# Residue replacements in a minibinder against an NlpC/P60 family protein

The target is a bacterial NlpC/P60 family protein.

Target sequence: MTRTIPILILASLLLSSCQQTQTIQHSKAEAASRVARSMIGQPYRYGGQSPGGFDCSGLVWYSYKKVGVKTARTTKELRKQAKKISRKKLRAGDLVFFKGWVRTNHVGIYIGDGRFVHAPSSGKKIKIDRLDTGYWDDHFKSAGRIVN

Starting binder: DNIEEILEEFEESMKEFLKKLKKAAKKNPKFEKILERFLKILEKFEIYKNRFQKIQKSTNESEEEELIELIMKFFDEMEELMDEFMKEIKKNQ

Predicted complex (target, then binder):
């Protein structure tokens, strides 16, 4: 006997699969933020992209790689890859981009509550900083999202 | 982003900033001291830039890596100084 699935039942199954996919992508972004946070205390290293030494975009690249998401390697290309979002809509795993006087392209990973993790500069270690204080507030450029 | 792009972007930013600071110093003596400090920063930058260019002609990878780390530390110090200068300029406007 042939079985026909009513159009409404088939649409429900398709919508459930789409919602599951978005939940998995959102949880990957949150997991990437936790990977980045677990790297706190690792040294900064120009060109670094693994434990033992990271630069700012290398930390992003590594954190997303660990959760099965490909990203660009450089800050400039990360900004192009990420979907631009408003600062008000930041969530864990989103990228925060900065423009300094000397380093015009810097990136960190948002972890919630106005905080982000980054590899700040040579001679320093991966750390948390706040978006709403001093230098980082003054030099905020944009926010971007890698995965929905 | 490679160190050469960072050096080029820095030089462009410093030229634009220097023009604004010279203009401000002509109108207000308070900015003359800020201009003097800025020119000393530019002198230090030239020293590091010349050292980097000499290393690029060399094939010594260990020496190049050490110099890149020193340049990155210098850029961080300059970033802080320039941020302090810009805050002072805004405060006097």
């Amino acid at each position: 006997m042939t079985r026909t699935i009513p159009i409404l039942i088939l649409a429900s199954l398709l919508l459930s699969s789409c919602q599951q996919t978005q939940t998995i992508q959102h949880s990957k972004a949150e997991a990437a933020s936790r990977v980045a946070r677990s790297m706190i205390g690792q040294p900064y290293r120009y060109g670094g992209q693994s434990p033992g030494g990271f630069d700012c975009s290398g930390l992003v690249w590594y954190s997303y790689k660990k959760v099965g998401v490909k990203t660009a390697r450089t800050t400039k290309e990360l900004r192009k890859q990420a979907k631009k979002i408003s600062r008000k809509k930041l969530r864990a795993g989103d990228l925060v981009f900065f423009k300094g006087w000397v380093r015009t392209n810097h990136v960190g990973i948002y972890i919630g509550d106005g905080r982000f993790v980054h590899a700040p500069s040579s001679g320093k270690k991966i750390k948390i900083d706040r978006l709403d204080t001093g230098y980082w507030d003054d030099h905020f450029k944009s926010a971007g999202r890698i995965v929905n | 982003d490679n160190i050469e792009e960072i050096l080029e972007e820095f030089e462009e930013s410093m030229k634009e900033f220097l023009k604004k600071l010279k203009k401000a110093a002509k109108k207000n003596p308070k900015f003359e001291k800020i201009l003097e400090r800025f020119l000393k920063i530019l002198e230090k930058f030239e020293i590091y830039k010349n050292r980097f260019q000499k290393i690029q002609k060399s094939t010594n990878e260990s020496e190049e890596e050490e110099l890149i780390e020193l340049i990155m530390k210098f850029f961080d110090e300059m970033e802080e100084l320039m941020d302090e200068f810009m805050k002072e300029i805004k405060k006097n406007q």

All structures and binding effects described here are computed predictions, not measurements.

## Variant 1: F75→W

Binder F75, on helix 3, rests against target V102. The F75→W change is predicted to hurt binding, so the starting design stays. The variant has no reliable placement on the target, but tryptophan's larger ring may be too bulky here.

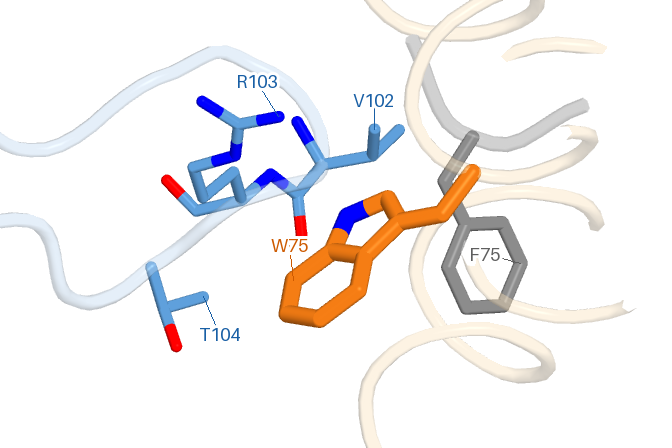
F75→W beside target V102, R103 and T104, with the old side chain gray, the new one orange and target residues blue. The close-ups each come from a single predicted structure, whose polar contacts are dashed; the text follows the consensus of the predictions, so the two can differ.

## Variant 2: M82→A and D83→P

Further along helix 3, M82 touches target W101 and V102, while D83 meets target Y135 and hydrogen-bonds to H139. If both replacements were made, binding would probably be compromised, so neither is kept. The new contacts are uncertain. Proline may disrupt the helix and alanine offers less surface, and either could be responsible.

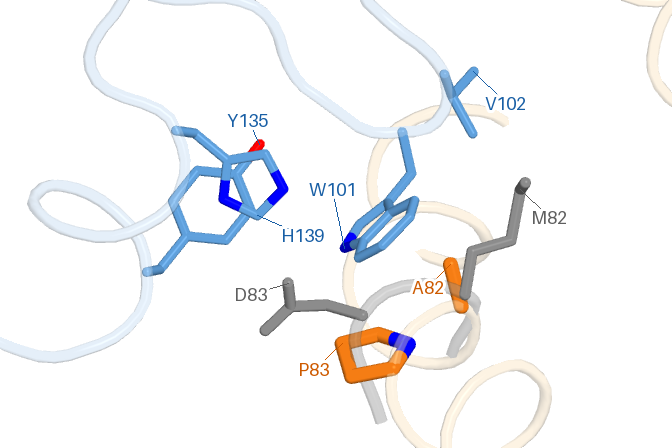
M82→A and D83→P near target W101, V102, Y135 and H139.

## Variant 3: D76→Y

Binder D76, on helix 3, forms a salt bridge with target R103 and hydrogen-bonds to S121 and the S122 backbone. D76→Y enters as a predicted regression from the best design so far and is dropped. No dependable complex emerges, plausibly because a large neutral ring cannot supply the charge that pairs with arginine.

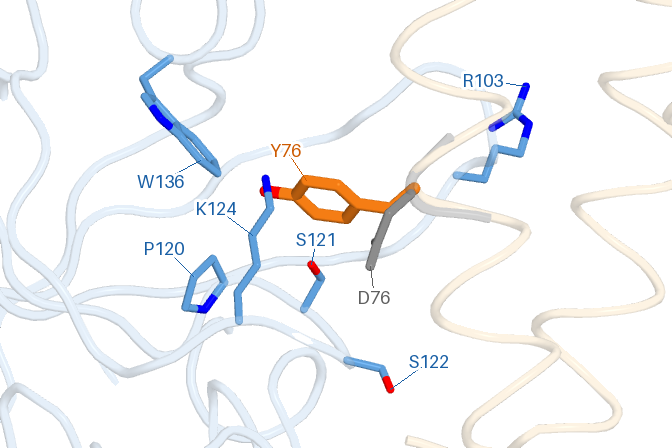
D76→Y among target R103, S121, S122 and K124.

## Variant 4: I3→W and E9→L

On helix 1, the I3 backbone hydrogen-bonds to target Y46, and E9 to target T104. I read I3→W with E9→L as a large predicted loss for binding, and both are discarded. With the binder's position unresolved, crowding by tryptophan and leucine's inability to form a side-chain hydrogen bond are both possible causes.

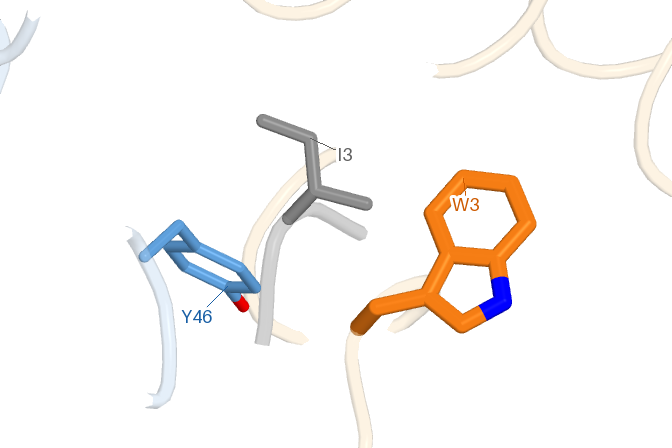
I3→W beside target Y46, with the variant laid onto the earlier design's pose.

## Variant 5: M72→L and F75→M

On helix 3, M72 lies against target Y46 and F75 against target V102. This double change is predicted to help binding, and it becomes the best design so far.

L72 keeps the Y46 contact, while M75 only grazes V102. Binder E69 gains contacts with target Y44 and the Y46 backbone, although some other contacts with Y46 and S122 lapse. These hydrophobic side chains may let the helix settle more comfortably, but their contributions cannot be separated.

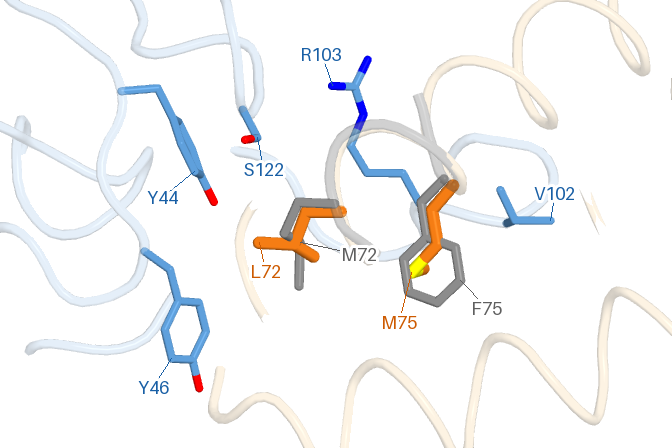
M72→L and F75→M near target Y44, Y46, V102, R103 and S122.

## Variant 6: E9→D and E79→K

Binder E9 now pairs with target K76 and hydrogen-bonds to T104. E79, on helix 3, nestles into a target loop, hydrogen-bonding to the backbone of W101, V102 and R103, and also to Y135. With these replacements, binding would probably be severely compromised, so they are set aside.

The predicted complex is unreliable. Backbone NH groups can cradle a carboxylate, and lysine cannot accept their hydrogen bonds. The shorter D9 may also fall short of its partners.

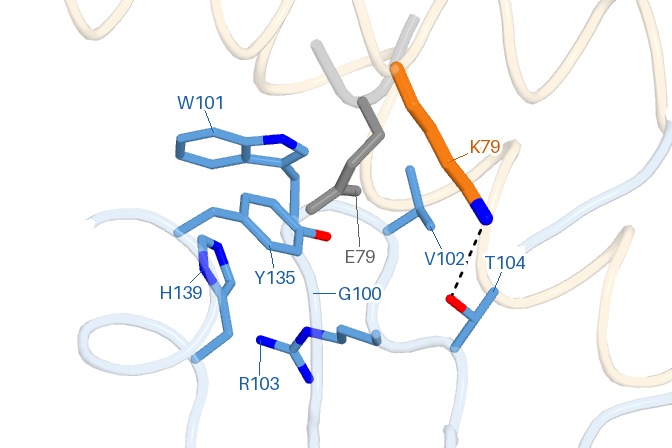
E79→K beside target G100 through T104 and Y135.

## Variant 7: E80→D and D83→M

On helix 3, E80 forms a salt bridge with target K124. D83 hydrogen-bonds to target H139 and sits near the like-charged D138. The pair registers as a large predicted regression and is not kept. No trustworthy pose results, but weakening those polar links could outweigh any relief of repulsion.

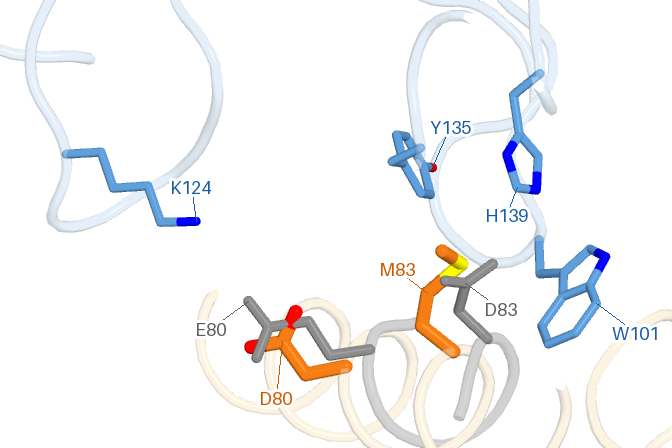
E80→D and D83→M near target W101, K124, Y135 and H139.

## Variant 8: K20→L and E79→N

K20, on helix 1, has no steady target contact, whereas E79 grips the target's W101 loop. To my eye, this variant is a large predicted loss, and it goes no further. Its contacts cannot be assigned. Asparagine is shorter than glutamate and uncharged, so it probably fits the loop poorly, though K20→L could also matter.

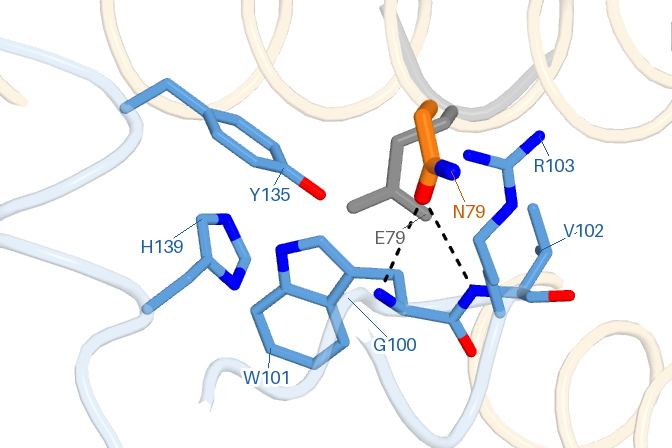
E79→N beside target G100 through R103 and Y135.

## Variant 9: N2→D and E79→R

N2, in the binder's opening loop, only brushes target Y46, while E79 holds the target's loop backbone and Y135. The combined change is predicted to hurt binding greatly and is rejected. The binder finds no convincing placement. Arginine donates hydrogen bonds where the loop seems to need an acceptor, although the effect of N2→D is not isolated.

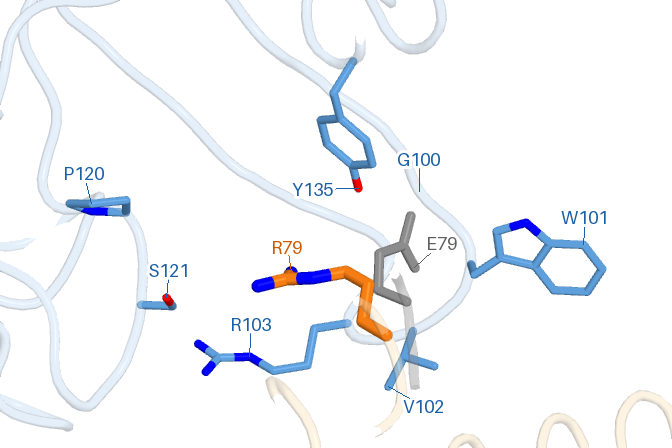
E79→R near target W101, V102, R103, S121 and Y135.

## Variant 10: D1→E and E79→Q

D1, at the binder's tip, touches target K76 and hydrogen-bonds to N105, while E79 engages the target's W101 loop and Y135. If both were replaced, binding would probably suffer, so the best design so far stands.

E1 hydrogen-bonds to target Y46, D55, S57 and T75, but sits near D55's negative charge. Q79 keeps the bonds to the V102 and R103 backbone and loses those to W101 and Y135. This suggests that glutamine's similar shape only partly substitutes for a carboxylate.

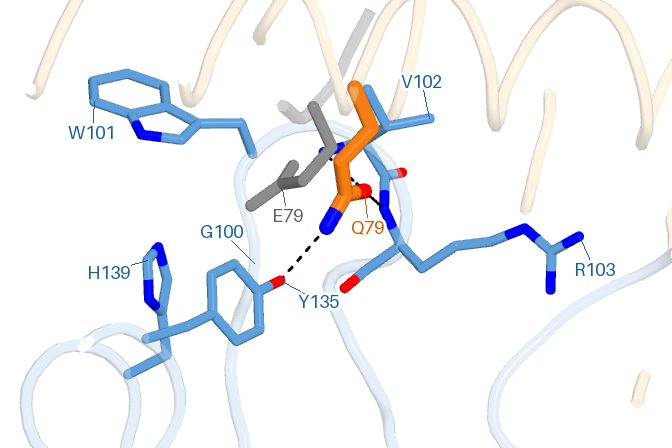
E79→Q beside target W101, V102, R103 and Y135.

## Variant 11: E65→Q

E65, on helix 3, makes only glancing contact with target R45. E65→Q counts as a predicted improvement on the best design so far and is carried forward.

Q65 lies against R45 and hydrogen-bonds to the target's Y46 backbone, while binder D1 gains bonds to target Y46 and T75. An amide can donate a hydrogen bond as well as accept one, which may explain why it outperforms an acid even beside arginine.

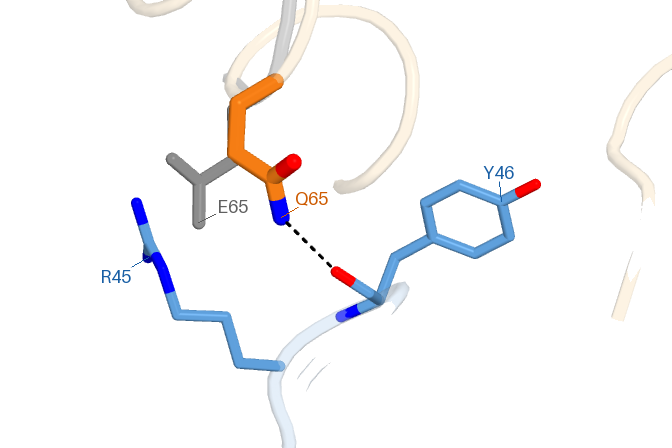
E65→Q beside target R45 and Y46.

## Variant 12: Q65→A and D76→E

Binder Q65 contacts target R45 and Y46, and D76 forms salt bridges with target R103 and K124. I see this pair as a large loss in predicted binding, and it is dropped.

A65 makes no lasting contact. E76 hydrogen-bonds to target S121 but has neither salt bridge. Keeping a charge apparently does not guarantee its geometry, though either replacement could drive the loss.

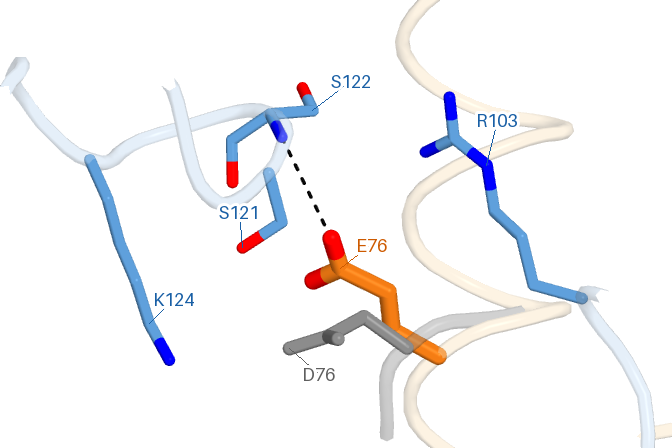
D76→E among target R103, S121, S122 and K124.

## Variant 13: Q65→I and E79→Y

Both binder residues hydrogen-bond to the target's backbone, Q65 at Y46 and E79 along the W101 loop. Changing them together is predicted to hurt binding badly, so both stay as they were. The modelled arrangement is uncertain, but isoleucine's side chain cannot hydrogen-bond, and tyrosine is probably a poor match for a carboxylate site.

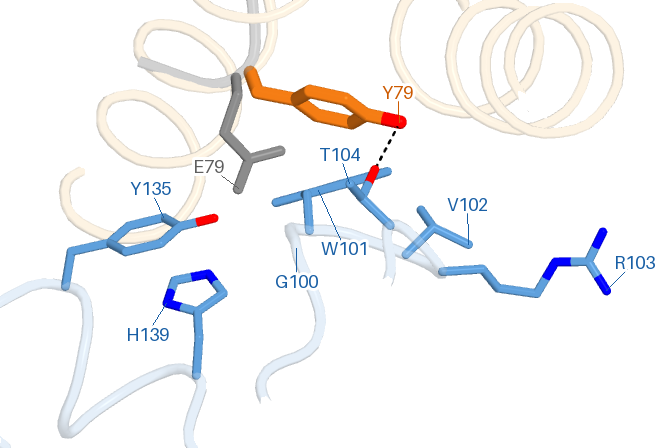
E79→Y beside target G100 through T104 and Y135.

## Variant 14: E5→M and E9→T

On helix 1, E5 and E9 both form salt bridges with target K76, and E9 also bonds to T104. Were these replacements made, binding would probably weaken, so neither is adopted. Neither M5 nor T9 holds a steady target contact, suggesting that the acids help tether this helix.

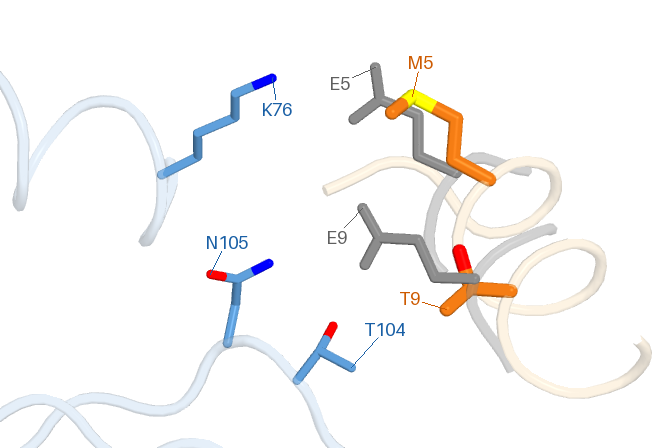
E5→M and E9→T near target K76, T104 and N105.

## Variant 15: S13→N and E69→H

S13, on helix 1, touches target V102. E69, on helix 3, lies against target Y44 and R45 and hydrogen-bonds to S122 and the Y46 backbone. The pair enters as a large predicted improvement and becomes the best design so far.

N13 still touches V102, and H69 contacts only S122, keeping a hydrogen bond. Elsewhere, binder E61 gains a salt bridge with target R45, and binder L72 reaches S122. Removing the charge at 69 may free R45 to pair with E61, but the contacts do not fully explain so large a gain or say which replacement supplies it.

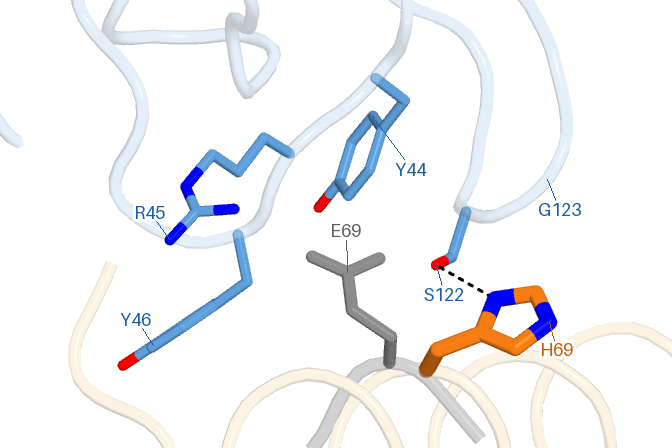
E69→H near target Y44, R45, Y46 and S122.

## Variant 16: E9→V

Binder E9 pairs with target K76 and hydrogen-bonds to T104 and N105. As I read it, E9→V is a predicted loss for binding, so glutamate stays. V9 merely rests against T104. The likely cost is the missing charge and hydrogen bonds, which a small hydrophobic contact does not repay.

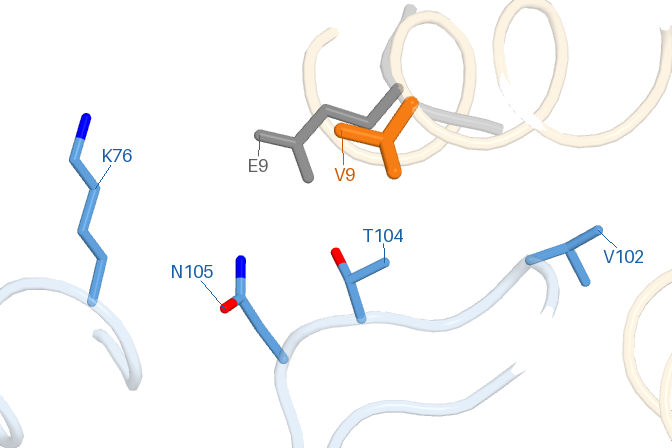
E9→V near target K76, V102, T104 and N105.

## Variant 17: D1→E and M82→A

Binder D1 hydrogen-bonds to target Y46 and T75, and M82 leans on target W101. This change is predicted to be roughly neutral for binding and is not carried forward.

E1 adds contacts with target C56, S57 and the like-charged D55, while A82 still touches W101. Binder N13 gains hydrogen bonds, but E5 and E9 lose their salt bridges to target K76. The gains and losses may cancel.

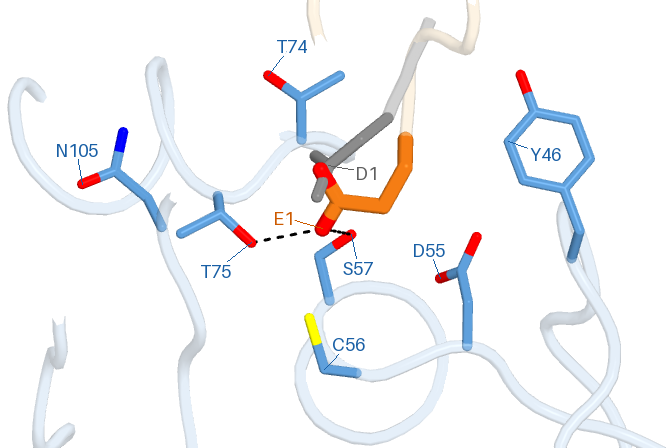
D1→E near target Y46, D55, C56, S57 and T75.

## The resulting design

The overall best is variant 15, which carries S13→N, E65→Q, E69→H, M72→L and F75→M. It is predicted to bind far better than the start, and its interface is modelled with confidence.

Final binder: DNIEEILEEFEENMKEFLKKLKKAAKKNPKFEKILERFLKILEKFEIYKNRFQKIQKSTNESEEQELIHLILKFMDEMEELMDEFMKEIKKNQ

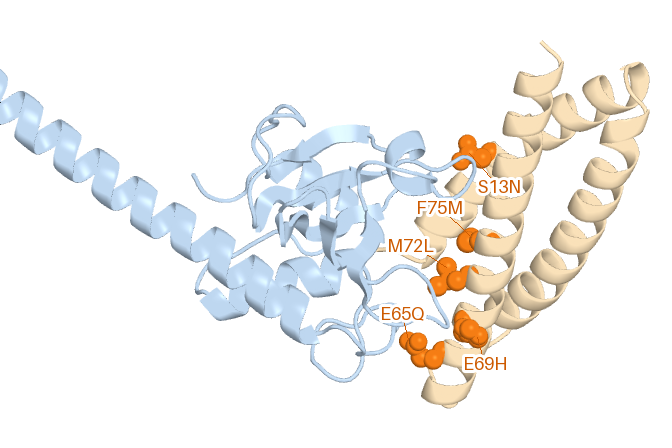
The whole final complex, with the target pale blue, the binder pale orange and side chains that differ from the start as orange spheres.

## What this target wants from a binder

The predictions favor precisely placed acids on the binder: E79 against the backbone of target W101 through R103, D76 beside target R103, and E5 and E9 beside target K76. Every variant replacing E79 fares worse, although each also carries a second replacement.

Along helix 3, they favor glutamine at 65 for the target's Y46 backbone and histidine at 69, tested only alongside N13, for target S122. Hydrophobic L72 and M75, also tested together, sit against target Y46 and R103 respectively. Binder F10, F17, M78, M82 and M86 cover target W101 and V102, though position 82 appears to tolerate alanine. Binder D83 adds hydrogen bonds to target W101 and H139.

The predictions argue against tryptophan at 75, tyrosine at 76 and, less certainly, proline within helix 3. They also discourage neutralizing, reversing or resizing the key acids, whose reach seems to matter along with their charge.